User: The target is a bacterial ferritin/DPS domain-containing protein, and the binder is a 63-residue minibinder.

Target sequence: MSQSDDNQILYPVRIDIPPEIRLYVVQLLNQTLACTVDLRSQVKQACWNVKGHDLVLLHALFATMATELDAHIDLVAERLVVLGGVARGTVRTAATHSRLPEYPGAIMDGDAHVRALTECFASYATALRADIAHATEVEDAGSAALYTDISRGVDKRLGFLEAYLHHDGVSTEPARHDGSQAARHDGRRAE

Starting design: MTEEQQREWEEYRERVRQAKRNYDAAYRAYLEFGDLERFERASRRLFEAFDELDRFHDEAYAQ

This is the structural model for those sequences.
């Protein structure tokens, strides 16, 4: 099948990272690129289809998130090229290689859109943290810094999405010393 | 983020949650009683809460 020979192409570059390391990191970055293209498309679909009384707010938030993901796509692709790799950012490549959950069909409720994006962003954020560790292990500081920057922006948007969703139940679990979870879950009931 | 910044981050997120609760309540009141002014104020407050959260995050990483 099309296991593209392009995945094995590594152009000569002057960066002082060994070729075997550069090839490894190029593979990480291309996996990230596929997921980022997929995630951006899911945000746009939510943006187009959101309805209800909070349409104006959610449309603005989703549009901003899509713009940020476009910038992340460019940053990842540019790092790939700097390392001598080939950036693979077509829709068909993303569809084949993305590991993100698929966007649910036929949802109209604003909360349901936010829940779907929250799940997808959480999966993406987990992968980014793993890739920070991978780039760090092979001493590619430039790629580790890139992943860290993207991870911070993604965690920001996860925090926004989660704050939006917790308007009904109001969490009651502040940090307690009994193994309670981190405050990501803001299901704390006020009382 | 530092521990202090994490505490502030959660405070800004709580402001968003409160603004969202008020926004939803104001929308229901608008549908039932026609109080558009309350709904418009709640809408502006919600946008402001998101904007404050956004600026805090950006400033926390501008160092």
């Amino acid at each position: 099948m099309s296991q593209s020979d392009d995945n094995q192409i590594l152009y000569p570059v002057r960066i002082d990272i060994p070729p075997e390391i550069r090839l490894y990191v190029v593979q990480l970055l291309n996996q990230t690129l596929a997921c980022t293209v997929d995630l951006r498309s899911q945000v746009k679909q939510a943006c187009w289809n959101v309805k209800g009384h909070d349409l104006v707010l959610l449309h603005a938030l989703f549009a901003t998130m899509a713009t940020e993901l476009d910038a992340h796509i460019d940053l990842v692709a540019e790092r790939l090229v700097v390392l001598g790799g080939v950036a693979r950012g077509t829709v068909r490549t993303a569809a084949t290689h993305s590991r993100l959950p698929e966007y649910p069909g036929a949802i109209m409720d604003g909360d349901a859109h936010v829940r779907a994006l929250t799940e997808c962003f959480a999966s993406y954020a987990t992968a980014l943290r793993a890739d920070i560790a991978h780039a760090t292990e092979v001493e590619d500081a430039g790629s580790a810094a890139l992943y860290t920057d993207i991870s911070r922006g993604v965690d920001k948007r996860l925090g926004f999405l989660e704050a939006y969703l917790h308007h009904d139940g109001v969490s009651t679990e502040p940090a307690r010393h009994d193994g309670s979870q981190a405050a990501r879950h803001d299901g704390r009931r006020a009382e | 983020m530092t521990e202090e910044q994490q505490r502030e981050w959660e405070e800004y997120r709580e402001r968003v949650r409160q603004a969202k609760r008020n926004y939803d309540a104001a929308y229901r009141a608008y549908l039932e009683f026609g109080d558009l002014e309350r709904f418009e104020r709640a809408s502006r407050r919600l946008f402001e809460a998101f904007d404050e959260l956004d600026r805090f995050h950006d400033e926390a990483y501008a160092q």

How does this design sit on the target?

Advisor: It lays two helices across the target. From the first, Trp9, Arg13, Val16 and Arg17 meet the target's stretch from Lys156 to His166, while Lys20, Tyr23, Asp24 and Tyr27 reach a target loop holding His53 and Asp54. From the second, Leu46, Phe47, Phe50 and Leu53 cover the target's Val56, Leu57, Phe160 and Tyr164. Further along, the binder's Asp54, His57, Asp58 and Tyr61 face a basic target patch of Arg152, Lys156 and Arg157.

All structures and effects here are computed, with each outcome judged at a predicted interface rather than measured.

User: What does Asp54→Tyr do in the binder's second helix?

Advisor: It reduces predicted binding. The binder's aspartate forms salt bridges with the target's Lys156 and Arg157 and rests against Phe160. The mutant cannot be placed reliably, so its contacts are unknown, but losing a negative charge beside two basic residues is a likely cause. The starting design remains the reference for comparison.

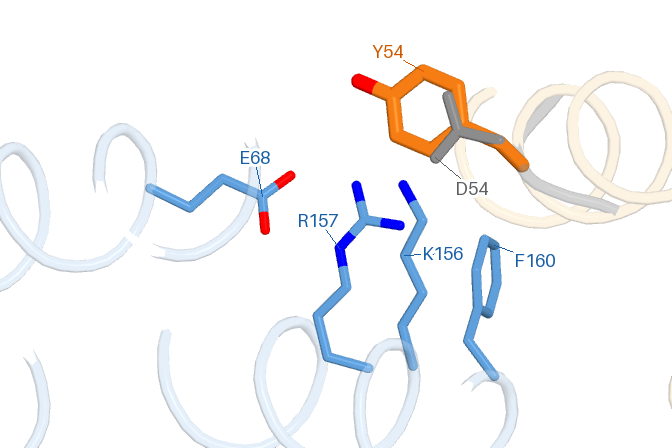
Binder Asp54→Tyr, overlaid on the earlier pose, with the old side chain gray, the new one orange and target residues including Lys156, Arg157 and Phe160 blue. Dashes in these pictures mark polar contacts in a single prediction; the text follows the consensus of the predictions, so the two can differ.

User: And His57→Trp, a turn further along?

Advisor: The modelled interaction gets much stronger. Histidine touches only the target's Lys156, whereas tryptophan lies against Arg152, Asp155 and Lys156. Its broad ring probably covers more of the carbon-rich portions of these charged side chains. This mutant becomes the reference.

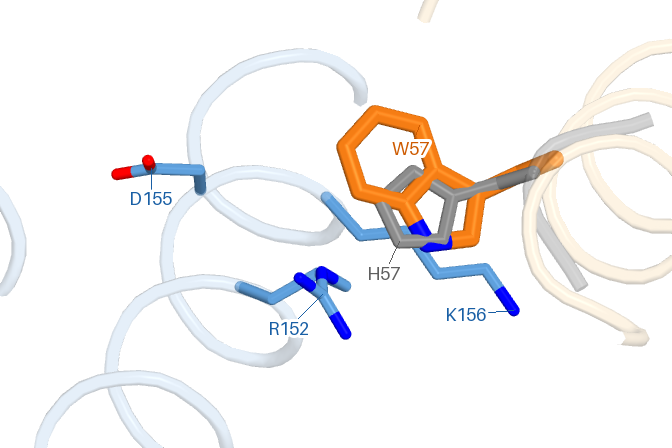
Binder His57→Trp beside target Arg152, Asp155 and Lys156.

User: What about Leu36→Glu, early in the second helix?

Advisor: Predicted binding is essentially unchanged. Neither side chain makes a lasting contact with the target, which probably explains why adding a charge matters so little. Leu36 stays.

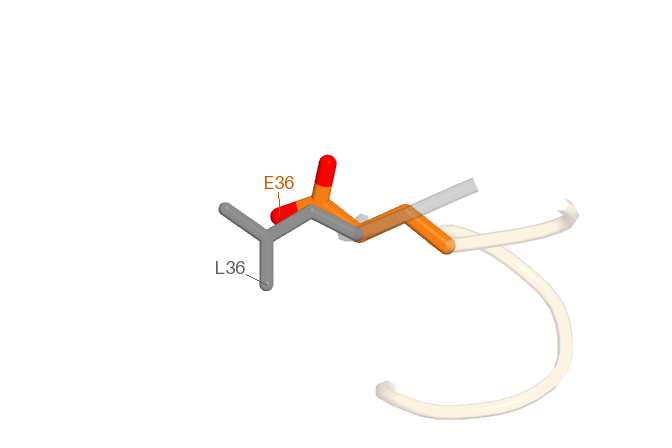
Binder Leu36→Glu, with no target residue near enough to draw.

User: How does Phe39→Tyr fare in the same helix?

Advisor: It is predicted to be tolerated, without a clear gain. Phenylalanine only grazes the target's His53, while tyrosine hydrogen-bonds to that residue's backbone, and the binder shifts. The new bond may merely repay the cost of taking a hydroxyl out of water. The reference keeps Phe39.

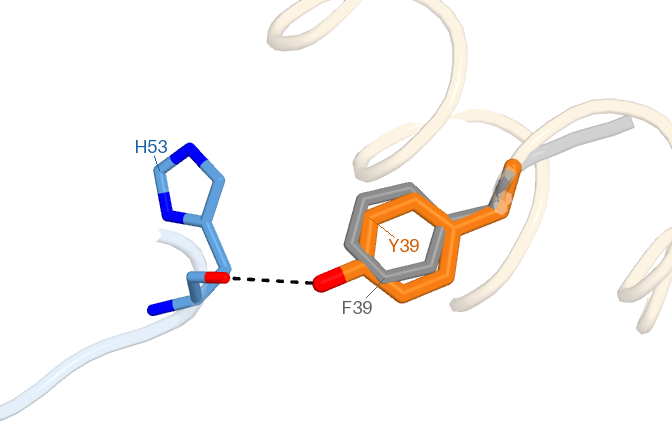
Binder Phe39→Tyr next to target His53.

User: What happens with Arg13→Pro in the first helix?

Advisor: This mutation is predicted to destabilize the complex severely. Arginine hydrogen-bonds to the backbone of the target's Gly159, pairs with Glu162 and leans on Ala163. The mutant has no dependable placement. Proline cannot supply those polar contacts and may also distort the helix, so either effect could contribute. It is not kept.

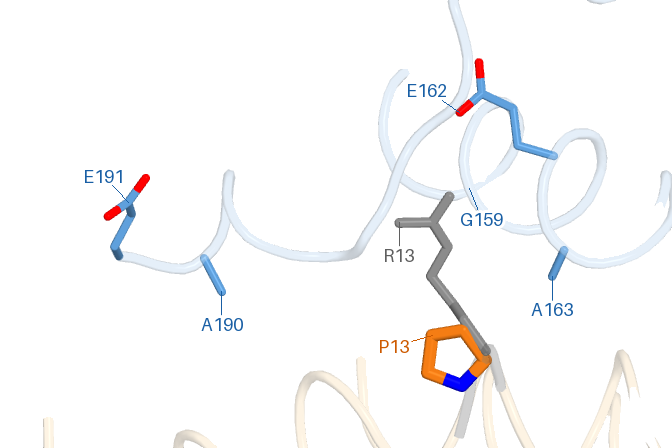
Binder Arg13→Pro with target Gly159, Glu162 and Ala163.

User: And Arg13→Lys?

Advisor: Lysine is predicted to improve binding. It retains the salt bridge to the target's Glu162 and the contact with Ala163, and rests against Gly159 where arginine makes a hydrogen bond. A slimmer positive side chain may fit better over these small residues, though the contacts do not settle the reason. Lys13 joins Trp57 in the reference.

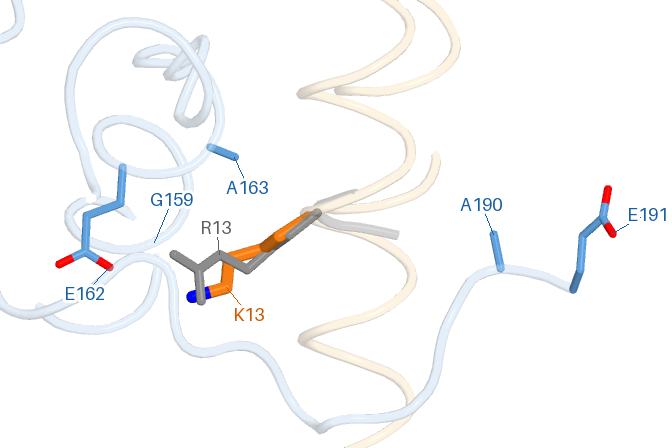
Binder Arg13→Lys with target Gly159, Glu162 and Ala163.

User: What does the binder's Asp54→Tyr do on this reference?

Advisor: Predicted binding is sharply reduced. The aspartate still bridges the target's Lys156 and Arg157 and touches Phe160, and the tyrosine mutant again has no trustworthy pose. A loss in both backgrounds suggests that this site prefers a small acid to a bulky neutral ring. The aspartate stays.

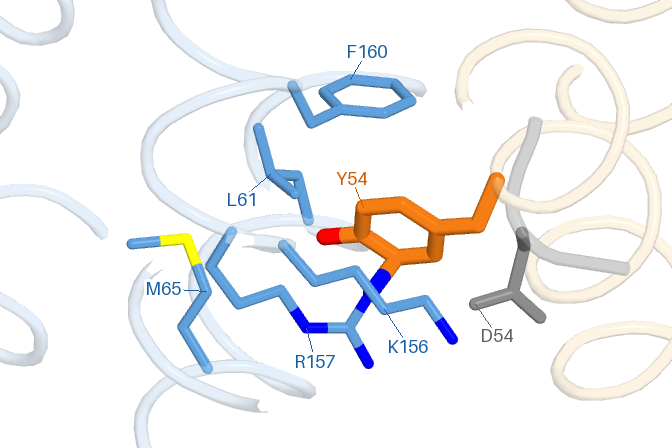
Binder Asp54→Tyr among target residues including Lys156, Arg157 and Phe160.

User: How about Lys13→Glu?

Advisor: The modelled interaction gets far weaker. Glutamate keeps the contact with the target's Ala163 but loses both the Gly159 contact and the Glu162 salt bridge. Reversing the charge plausibly turns attraction to Glu162 into repulsion, consistent with both arginine and lysine faring better. Lys13 is retained.

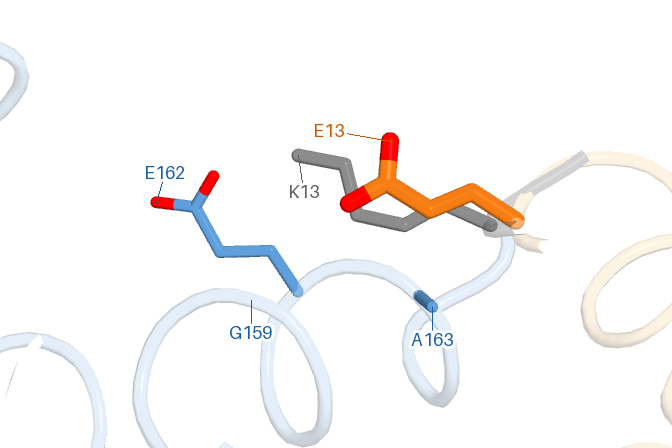
Binder Lys13→Glu near target Gly159, Glu162 and Ala163.

User: What does Phe47→Trp do, midway along the second helix?

Advisor: It leaves predicted binding about the same. Phenylalanine sits on the target's Val56 and Leu57, and tryptophan keeps both while reaching Ala60. The extra nonpolar contact brings no evident benefit, so Phe47 stays.

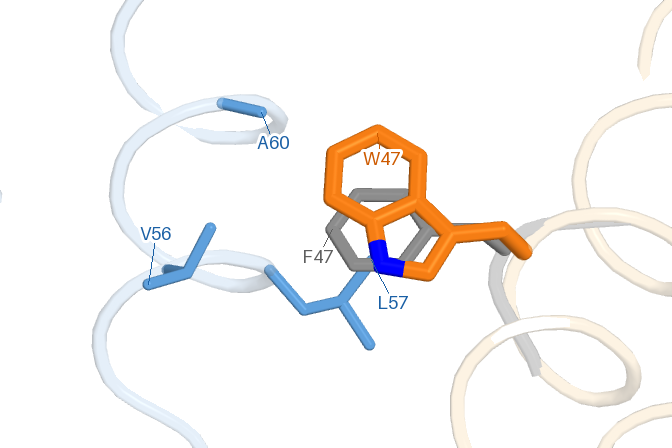
Binder Phe47→Trp with target Val56, Leu57 and Ala60.

User: And Phe47→Tyr?

Advisor: The modelled interaction is about as strong as before. The binder shifts, and tyrosine touches the target's Leu57 and hydrogen-bonds to its backbone, but gives up Val56. The gain and loss may offset each other. The reference does not change.

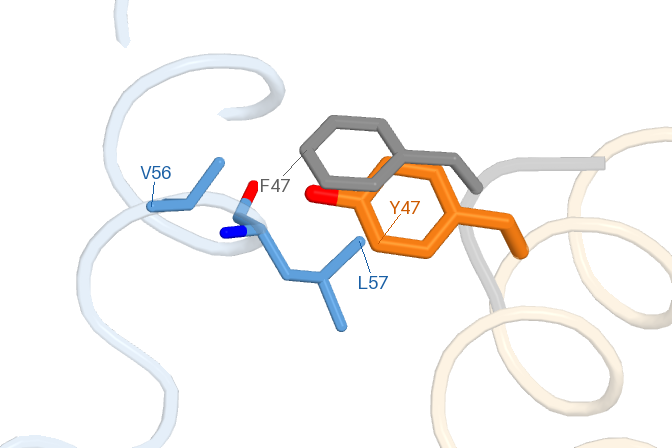
Binder Phe47→Tyr beside target Val56 and Leu57.

User: What about Asp24→Asn in the first helix?

Advisor: It is predicted to impair binding. Both side chains hydrogen-bond to the target's His53, so the contacts alone do not explain the loss. A charged carboxylate may be a better partner for that histidine than a neutral amide. Asp24 is kept.

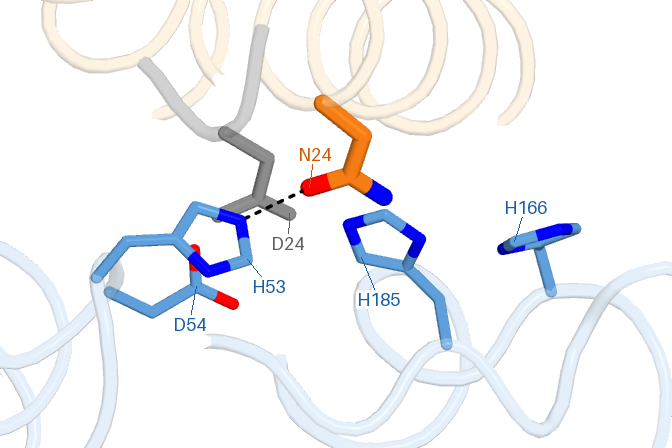
Binder Asp24→Asn near target His53, Asp54 and His166.

User: How does Phe47→His compare?

Advisor: Histidine is predicted to be tolerated, with little change. The smaller, more polar ring holds on to the target's Leu57 and loses Val56, suggesting that the Val56 contact is dispensable. Phe47 remains.

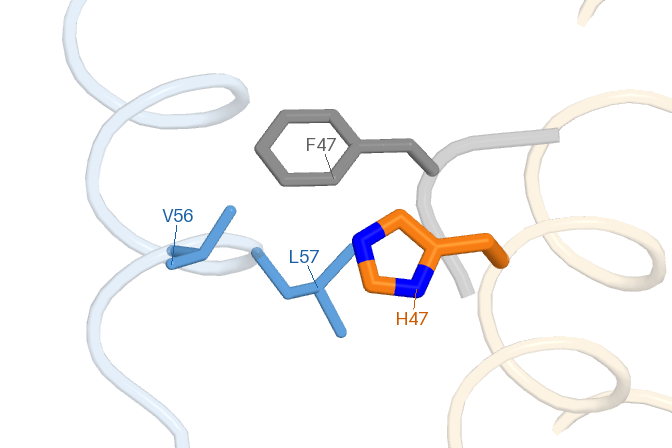
Binder Phe47→His with target Val56 and Leu57.

User: What happens with Tyr23→Asp in the first helix?

Advisor: This mutation is predicted to stabilize the complex. Tyrosine lies against the target's His53 and Asp54 and hydrogen-bonds to the His53 backbone. Aspartate loses those contacts and puts a negative charge near the target's Asp54, which would ordinarily be unfavorable. However, the binder repositions, and its Lys20 gains a hydrogen bond to the target's Tyr164. The benefit may therefore come from the new seating more than from the aspartate itself. Asp23 is carried into the reference.

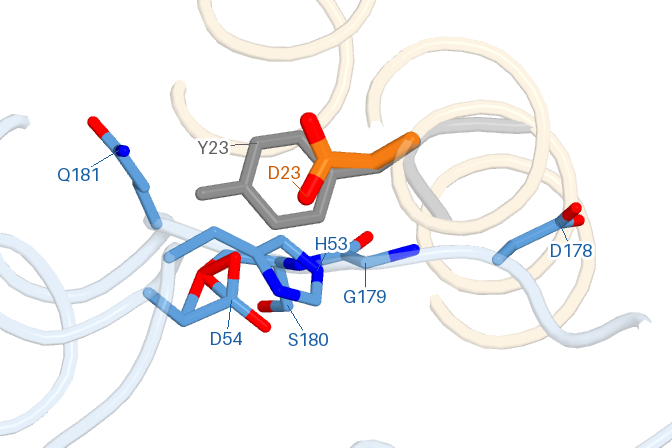
Binder Tyr23→Asp near target His53 and Asp54, with the old binder overlaid on the new pose.

User: And Phe47→Asn?

Advisor: Predicted binding hardly moves. Phenylalanine's packing against the target's Val56 and Leu57 dwindles to asparagine's faint touch on Leu57, and the pose adjusts. Even a ring appears unnecessary here, although the reference keeps Phe47.

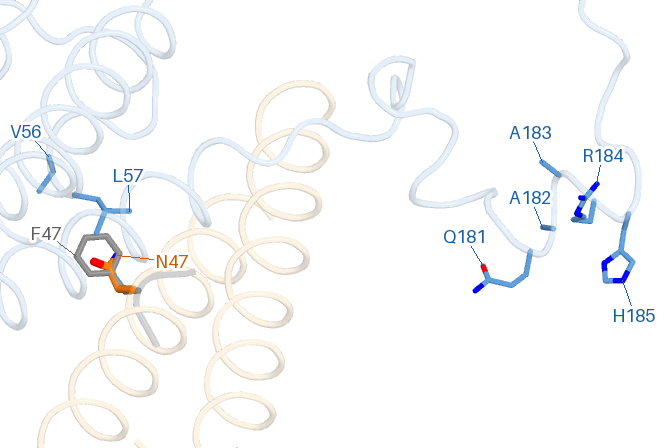
Binder Phe47→Asn with target residues including Val56 and Leu57.

User: What does Trp57→Tyr do?

Advisor: The modelled interaction stays at a similar strength. Tryptophan covers the target's Arg152, Asp155 and Lys156. In a shifted pose, tyrosine loses Asp155 but still lies against the other two and hydrogen-bonds to the Arg152 backbone. Both rings reach Arg152, unlike the original histidine, which may be what matters. Trp57 stays.

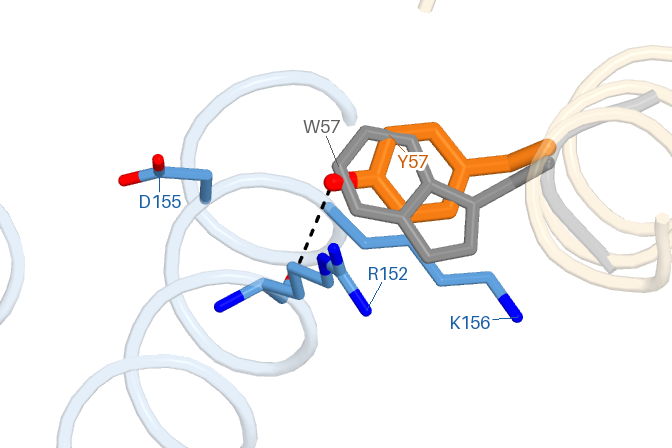
Binder Trp57→Tyr beside target Arg152, Asp155 and Lys156.

User: How about Lys20→His in the first helix?

Advisor: It is predicted to be highly damaging. In the reference, lysine forms salt bridges with the target's Asp54 and Asp111, and both touches and hydrogen-bonds to Tyr164. The mutant's position on the target is uncertain. Histidine is shorter and mostly neutral, so it probably cannot maintain that network. Lys20 is retained.

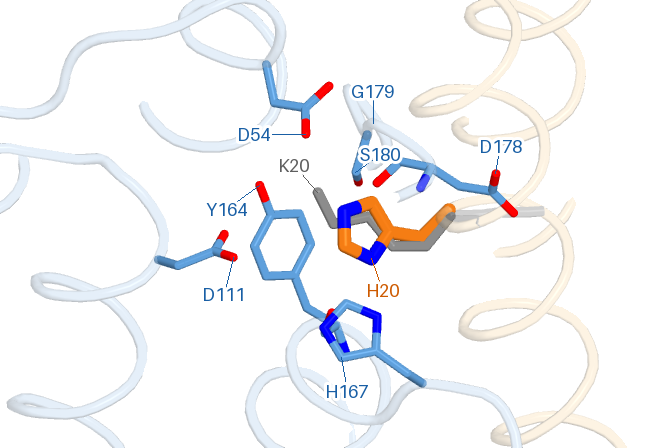
Binder Lys20→His, overlaid on the earlier pose, with target Asp54, Asp111 and Tyr164.

User: And its neighbor, Arg21→Ile?

Advisor: Predicted binding is effectively unchanged. The pose shifts, but neither residue engages the target consistently, so this position seems to contribute little. Arg21 stays.

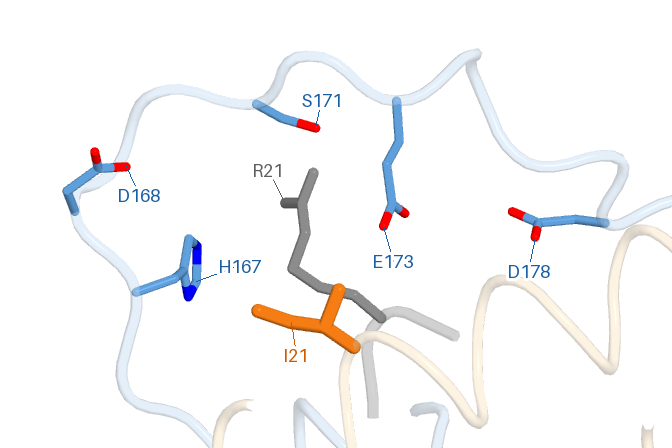
Binder Arg21→Ile with target residues including His167, Asp168 and Glu173.

User: Which design comes out best overall?

Advisor: The best carries Arg13→Lys, Tyr23→Asp and His57→Trp. Its predicted binding is greatly improved over the start, and its interface is modelled with confidence.

Final design: MTEEQQREWEEYKERVRQAKRNDDAAYRAYLEFGDLERFERASRRLFEAFDELDRFWDEAYAQ

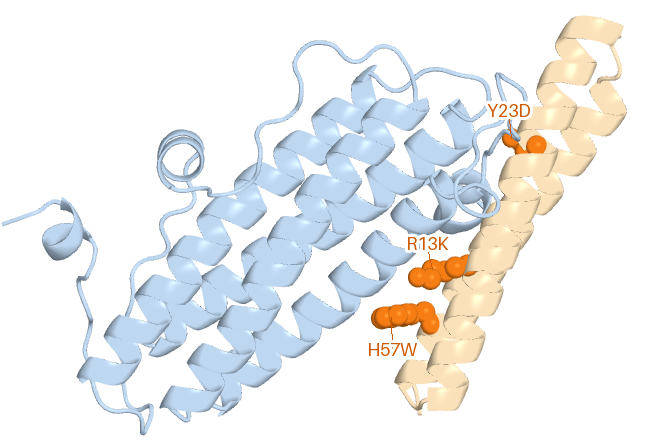
The whole final complex, with the target pale blue, the binder pale orange and side chains that differ from the start as orange spheres.

User: What does this target want from a binder?

Advisor: On the binder's first helix, the predictions favor Lys20, reaching the target's Asp54, Asp111 and Tyr164, and aspartate over asparagine at position 24, facing the target's His53. Position 13 favors a positive side chain, with lysine ahead of arginine, although its salt bridge to the target's Glu162 is absent from the final model. Aspartate is preferred to tyrosine at position 23, possibly because it lets the binder settle differently.

On the second helix, they favor aspartate at position 54 against the target's Lys156 and Arg157, and tryptophan or tyrosine at position 57 across the target's Arg152 and Lys156. The binder's Trp9, Leu46, Phe50 and Leu53 provide nonpolar packing around the target's Leu57 and Phe160, though no mutant tests them. Binder position 47 accepts varied side chains, and the mutations at 21, 36 and 39 make little difference.

The predictions argue against proline or glutamate at binder position 13, histidine at 20, asparagine at 24 and tyrosine at 54, each of which removes or reverses a charge at the interface.